# A nanobody against a RelE/StbE family toxin

A phenylalanine on one of the target's helices was the landmark of this site, with a leucine one turn beyond it and basic side chains just before it. The target was a bacterial RelE/StbE family addiction module toxin, and the binder was a nanobody. The binding effects described here come from predicted structures and outcomes, and experiments might show otherwise.

Target sequence: MIKSFADSETEKIWKGYKSSKLPPEIHKRAFAKLLIINSAEKEDDLRIPPGNKFEHLLGDLKDYYSIRINNQWRIQFKFLNNEAYEVQIVDYH

Starting nanobody: QVQLVESGGGLVQPGRSLRLSCAASGYELSEYSVAWYRQAPGKQRELVASIMRDGSTNYADSVKGRFTISRDNGKNTVYLQMNSLKPEDTAVYYCNVPLGKYWGQGTQVTVSS

Co-folded model of the target and the binder:
């Protein structure tokens, strides 16, 4: 379940509004990926579907995970006890 | 009091169709995005389809081309039309309004010969 967002643009997508700062072409897919995060009960739930390219991040981001929107964009978040925090759509360039 | 009620589930043979309904009381579904999830026994809950406030839809790869989500604002209802049903579609289906954190109790779909 999503409990918090790290930025207002990601929260807009979640609330069903358009973001002027994020590419319009990712809005539908980003929303669908947020729904997957919201329904996850444990980390392993995020491995399915395999197109999520679920990963646990390293270094300073070791408490964070990500799943893929497309080749350029991912969603980064903390995940603990079926709760997601600091959810953010990020540019992976 | 706000409630979501799923209906339309049942036992059907492979290749047949069902239409699920998600009806709301206490608020207007047209103001919200709505999602359908499913969960089979012993398996994780899976997103099936969603419809955004603006009418944009998304589908899981496993159901694309077979399932259609739609909205009837006049009846305050969201539908999931499920065609070409397969045994792997067997699950309890739940509708959800993510912003309202509302879940229905689910409707069972069983696809078996």
């Amino acid at each position: 379940m999503i409990k918090s967002f790290a930025d207002s643009e990601t929260e807009k997508i979640w609330k069903g509004y358009k973001s002027s700062k994020l590419p319009p072409e990712i809005h539908k897919r980003a929303f669908a990926k947020l729904l997957i995060i919201n329904s996850a009960e444990k980390e392993d739930d995020l491995r399915i579907p395999p197109g999520n390219k679920f990963e646990h991040l390293l270094g300073d981001l070791k408490d964070y995970y990500s799943i893929r929107i497309n080749n350029q964009w991912r969603i980064q978040f903390k995940f603990l006890n079926n709760e997601a925090y600091e959810v953010q759509i990020v540019d992976y360039h | 009091q706000v409630q979501l009620v799923e209906s339309g589930g049942g036992l059907v043979q492979p290749g047949r169709s069902l239409r699920l309904s998600c009806a709301a009381s206490g608020y207007e579904l047209s103001e919200y995005s709505v999602a359908w999830y499913r969960q089979a026994p012993g398996k994780q809950r899976e997103l099936v389809a969603s419809i955004m406030r603006d009418g944009s839809t998304n589908y899981a790869d496993s159901v694309k081309g077979r399932f259609t989500i739609s909205r009837d604002n006049g009846k305050n209802t969201v539908y999931l039309q499920m065609n070409s049903l397969k045994p792997e579609d067997t699950a309890v289906y739940y509708c959800n309004v993510p912003l309202g954190k509302y879940w229905g109790q689910g409707t069972q779909v069983t696809v078996s010969s």

Residues are numbered sequentially along each chain, without an antibody numbering scheme. Initially, the target's phenylalanine, F31, lay against binder S33 and M52, while target L35 met binder A35, Y37, L47 and P98. Each mutant was built on the baseline, the best design so far, and compared with it. All mutations were in the binder.

## CDR2 and the helix bearing F31

The mutant S50Y, N58L, L99Y was predicted to bind worse than the starting design. S50 had grazed target F31 and L35, N58 had hydrogen-bonded to the backbone of target K28, and L99 in CDR3 had rested against target K15. Leucine cannot make that side-chain hydrogen bond, but the mutant could not be placed reliably, leaving the cause open.

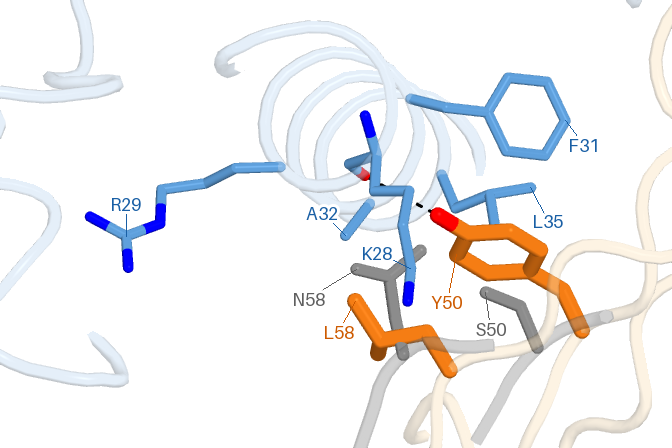
S50Y and N58L beside target K28, R29, F31, A32 and L35, with old side chains gray, new ones orange and target residues blue. In every panel, a dashed line is a polar contact in that particular model; the text counts only contacts that most of the models share.

With M52K and K101R, the modelled interface deteriorated. M52 had lain against target F31, and K101 against target M1. No dependable pose emerged, though putting a charge in place of methionine beside an aromatic ring was a plausible cost.

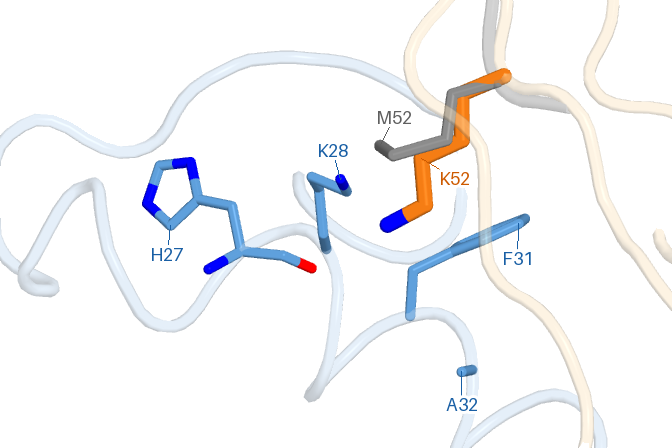
M52K laid onto the earlier pose, near target H27, K28, F31 and A32.

S50V with N58H also came out behind in the prediction. The pair enlarged the serine near target F31 and L35 and replaced the amide bonded to target K28. Its placement was too uncertain to distinguish these effects, and the starting design remained the baseline.

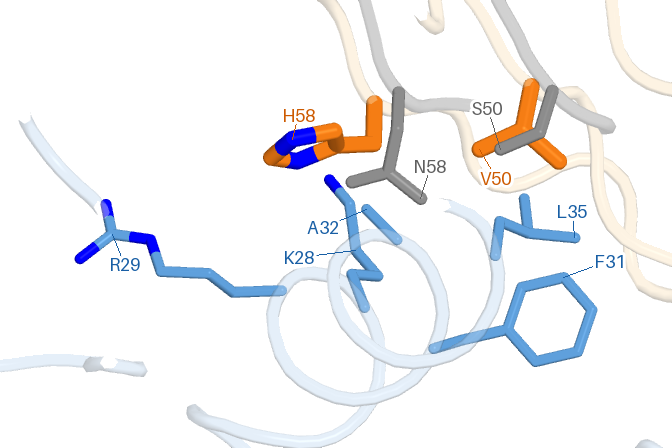
N58H and S50V with target K28, R29, F31, A32 and L35.

The combination S56R, T57F, N58D was predicted to bind far more tightly and became the baseline. Where S56 had touched target K28, the longer R56 reached target K18 and H27, hydrogen-bonding to the histidine. D58 gave up the asparagine's bond to the K28 backbone, stayed against target A32 and formed a salt bridge with target R29, a natural partner for a carboxylate. F57 only skimmed K28, losing the backbone hydrogen bond made by T57.

Elsewhere, binder S50 settled against target F31, M52 against G16, and L99 against W14. Salt bridges from binder R45 to target E41 and from binder D54 to target K18 disappeared. The new polar pairings may have outweighed these losses, but no single mutation could be credited.

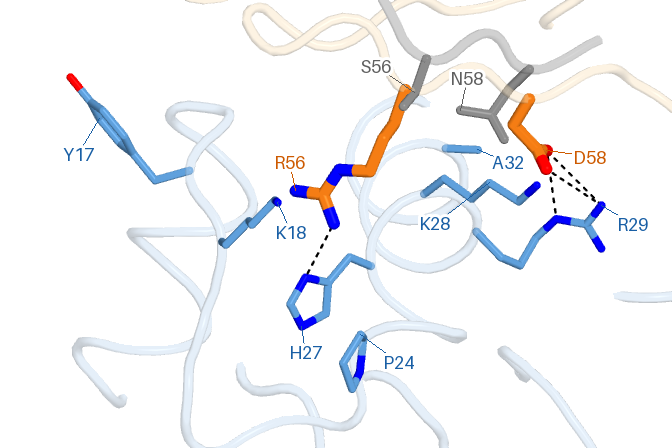
N58D and S56R among target Y17, K18, P24, H27, K28, R29 and A32.

## Around F31 and the loop bearing Y17

The modelled interface deteriorated sharply with S33R and R53S. S33 in CDR1 had contacted target F31, while R53 had lain along target G16 and Y17 and hydrogen-bonded to the tyrosine. The nanobody now adopted a different pose, with R33 salt-bridged to target E86 and S53 bonded to the backbone of target A6. Those contacts apparently did not make up for the original arrangement.

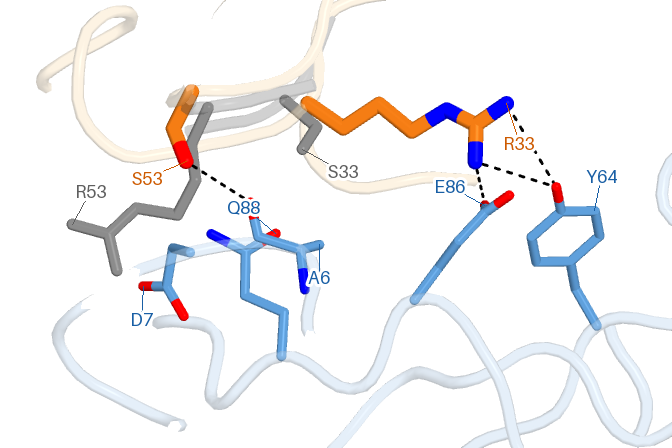
R53S and S33R near target A6, D7, Y64, E86 and Q88, with the old binder laid onto the new pose.

M52Y, R53Q and D58Y together came out far behind in the prediction. They replaced the methionine touching target G16, K28 and F31, the arginine bonded to Y17, and the acidic partner of R29. Without a trustworthy pose, any of these remained a possible cause.

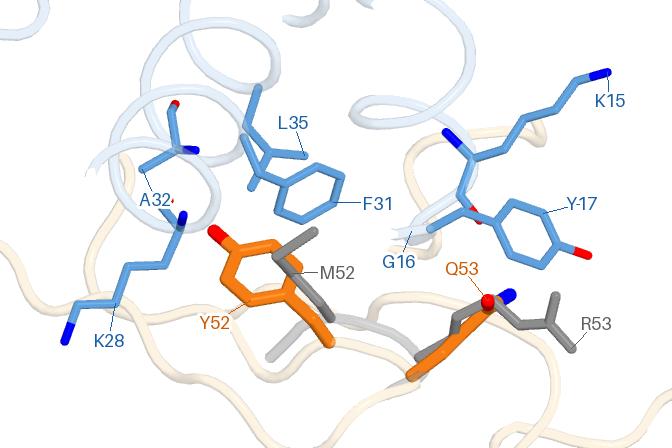
M52Y and R53Q laid onto the earlier pose, near target K15, G16, Y17, K28, F31, A32 and L35.

Much weaker binding was predicted for S33A, S50I, F57L. Both serines had touched target F31, whereas F57 had hardly engaged K28. More hydrophobic side chains might seem suited to a phenyl ring, but isoleucine may have needed too much room. No reliable structure was available to check this.

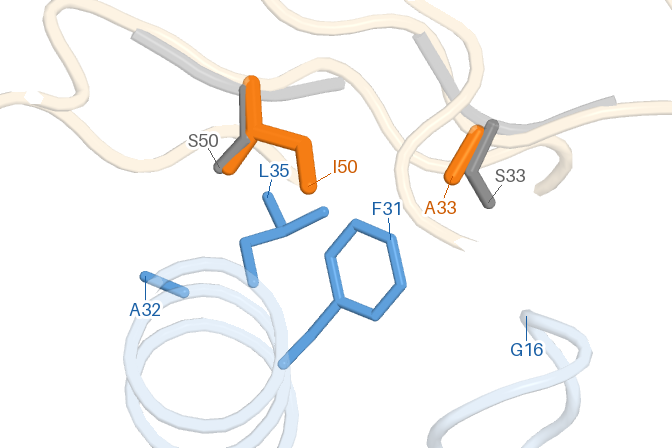
S50I and S33A laid onto the earlier pose, beside target G16, F31, A32 and L35.

The pair R53G, D58T was predicted to bind much worse. G53 merely brushed target K15 and G16, losing the bond to Y17, and T58 contacted target K28 without a bridge to R29. Binder S50 also lost its contact with F31. A new backbone hydrogen bond between binder D54 and target G16, and contact between R56 and K28, seemed poor compensation.

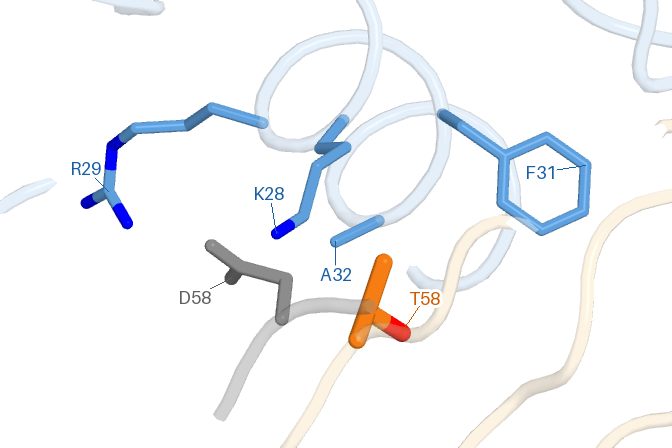
D58T beside target K28, R29, F31 and A32.

## The basic patch of K18, K28 and R29

R53G, R56S and D58T together fell far behind the baseline in the prediction. The mutant lacked the side chains that had bonded to target Y17, H27 and R29, and its position on the toxin was unresolved. Since R53G with D58T had already fared badly, this said little about R56 itself.

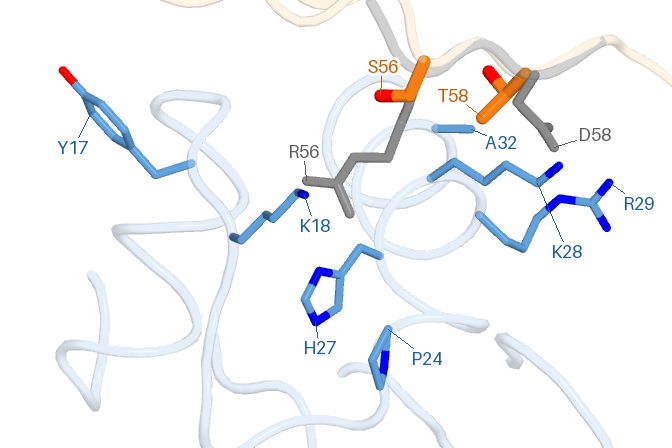
R56S and D58T laid onto the earlier pose, with target Y17, K18, P24, H27, K28, R29 and A32.

D54V with D58W made the modelled interface much worse. D54 had been only loosely near target G16 and K18; V54 contacted Y17 and K18 and made a backbone hydrogen bond with G16. W58 lay against target K28 and A32 but could not form the R29 salt bridge. Binder M52 also lost target K28, and L99 lost W14. Added hydrophobic contact apparently could not offset these losses.

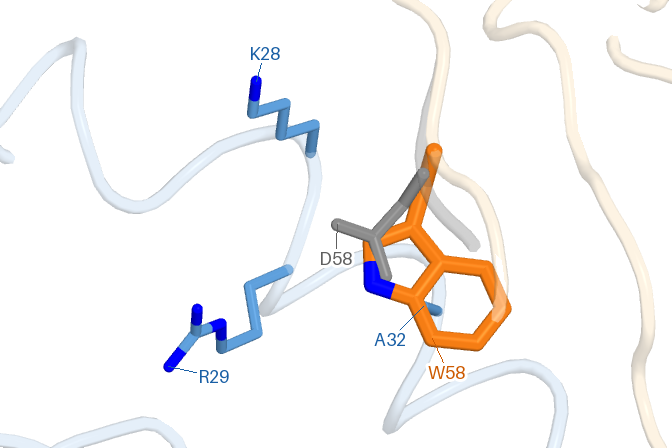
D58W with target K28, R29 and A32.

The mutant S33Y, D58A, K101G was predicted to bind far more weakly. It put a bulky ring at a position touching target F31, removed the charge facing R29, and deleted the side chain against M1. Crowding and lost contacts were both plausible, as no convincing pose was found.

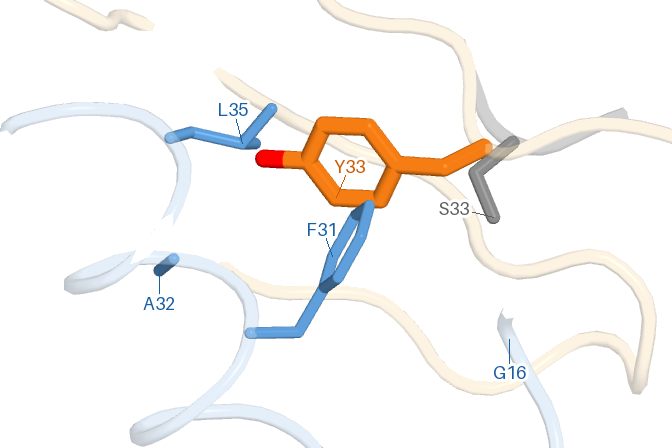
S33Y laid onto the earlier pose, near target G16, F31, A32 and L35.

A large predicted decline followed M52L, R56L, F57W. Leucine is branched where M52 had offered a flexible chain to target F31, and its side chain cannot reproduce R56's hydrogen bond to H27. F57 had made little contact. The mutant's placement was uncertain, so these explanations stayed tentative.

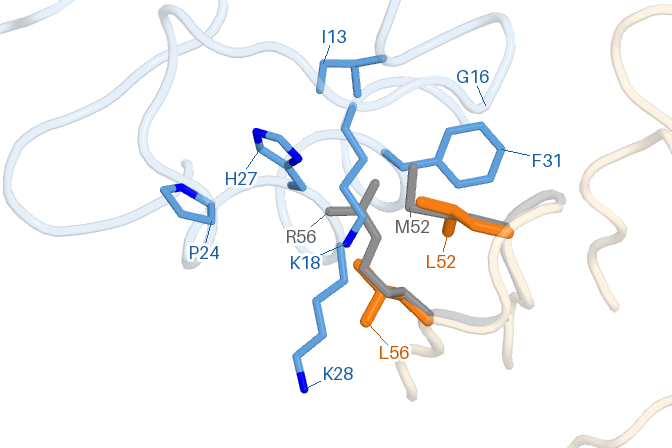
M52L and R56L among target I13, G16, K18, P24, H27, K28 and F31.

S50I paired with D54K was predicted to bind much worse. Isoleucine added bulk at target F31, while lysine reversed the charge of a position close to target K18. Crowding or repulsion could have contributed, although no firm pose showed either.

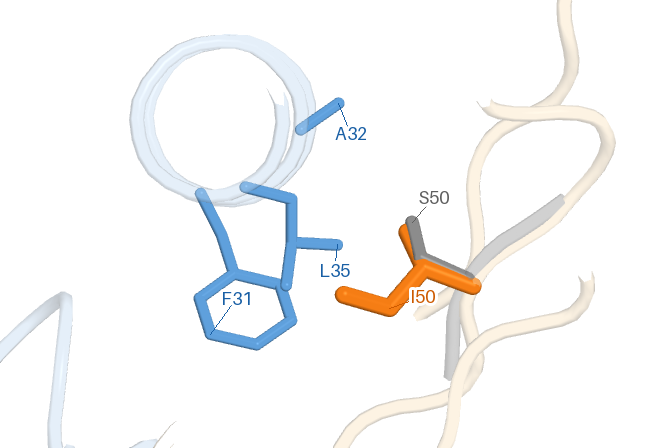
S50I laid onto the earlier pose, beside target F31, A32 and L35.

Restoring the starting residues through F57T and D58N made the modelled interface deteriorate greatly. T57 and N58 recovered their hydrogen bonds to target K28, and R56 gained contact with it, but the R29 salt bridge was gone. R56 alone was thus insufficient for the earlier gain. The salt bridge seemed the likeliest missing ingredient, though F57 had changed too.

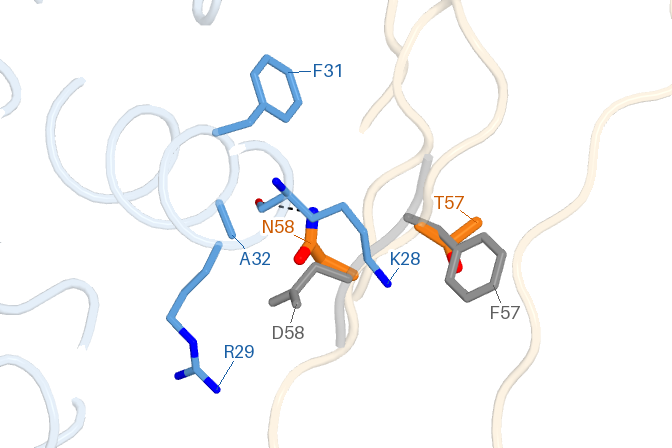
D58N and F57T with target K28, R29, F31 and A32.

S50W, D58Q and K101T came out well behind in the prediction. Tryptophan replaced the small serine at target F31, neutral glutamine replaced the partner of R29, and threonine shortened the side chain at M1. The mutant had no credible placement from which to separate these effects.

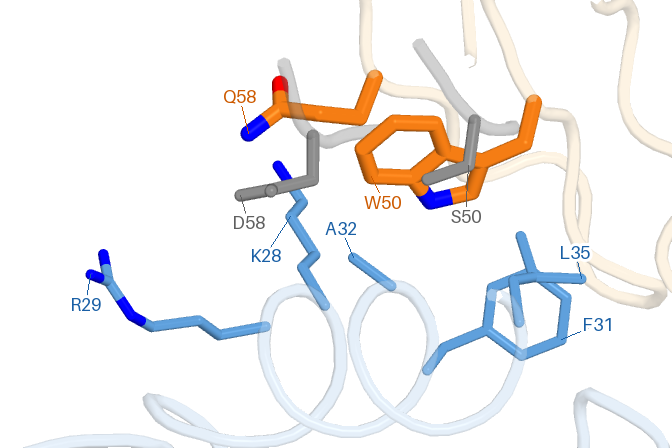
S50W and D58Q near target K28, R29, F31, A32 and L35.

## The rim of CDR2 and the CDR3 contacts

With F57W and Y59L, the modelled interface improved, and this mutant became the baseline. Position 57 only grazed target K28 both before and after, as position 59 did target R29, so the contacts did not explain the gain. Tolerance of W57 here suggested that the leucines at 52 and 56 had been the likelier trouble in M52L, R56L, F57W.

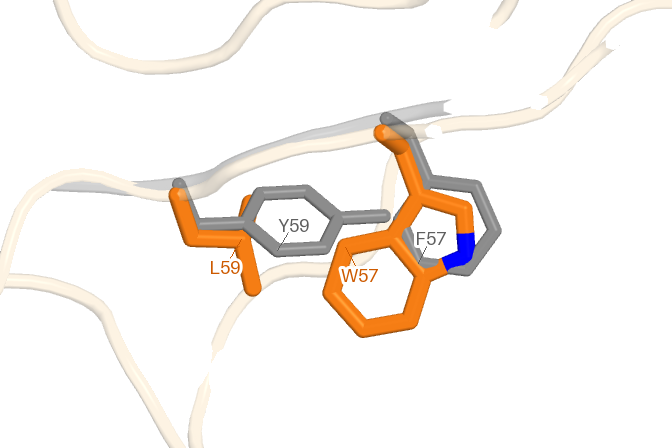
F57W and Y59L, with no target residue close enough to be drawn.

The mutant R53Y, D54N, P98T was predicted to bind far more weakly than this baseline. R53 had bonded to target Y17, D54 had lightly touched K18, and P98 had nestled against W14 and L35. Losing proline may have loosened CDR3 at that hydrophobic patch, but no reliable pose confirmed it.

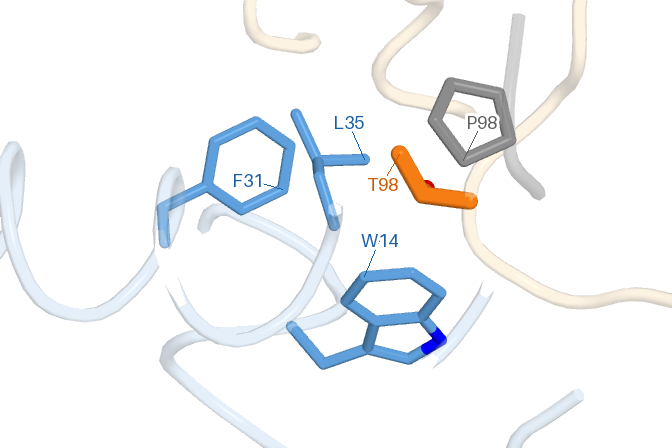
P98T beside target W14, F31 and L35.

## The interface as a whole

The best design carried S56R, T57W, N58D and Y59L relative to the start. It was predicted to bind far better than the starting nanobody, with moderate confidence in the modelled interface.

Final nanobody: QVQLVESGGGLVQPGRSLRLSCAASGYELSEYSVAWYRQAPGKQRELVASIMRDGRWDLADSVKGRFTISRDNGKNTVYLQMNSLKPEDTAVYYCNVPLGKYWGQGTQVTVSS

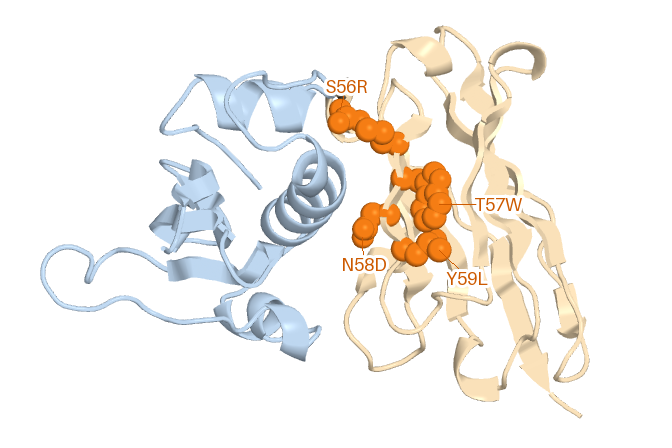
The final complex, with the target pale blue, the binder pale orange and side chains differing from the start shown as orange spheres.

The predictions favored a close fit around target F31 and L35, flanked by polar pairings. At F31, that meant small serines at binder positions 33 and 50 and a flexible methionine at 52. Binder A35, Y37, L47 and P98 covered L35, P98 and L99 met target W14, and Q44 bonded to the backbone of target D45. Of these, A35, Y37, Q44 and L47 were never varied.

The most consistent preference was for aspartate at binder position 58, opposite target R29: every mutant that replaced it came out far behind in the prediction. Arginines at 53 and 56 supplied the reach and hydrogen bonding for target Y17 and H27. At the rim, W57 with L59 was favored for reasons the contacts left unclear, while binder K64 remained near the like charge of R29.

The predictions argued against enlarging positions 33 or 50, replacing M52, giving up either arginine, or neutralizing position 58. Because mutations were always tested in groups, each of these preferences was an inference from combinations.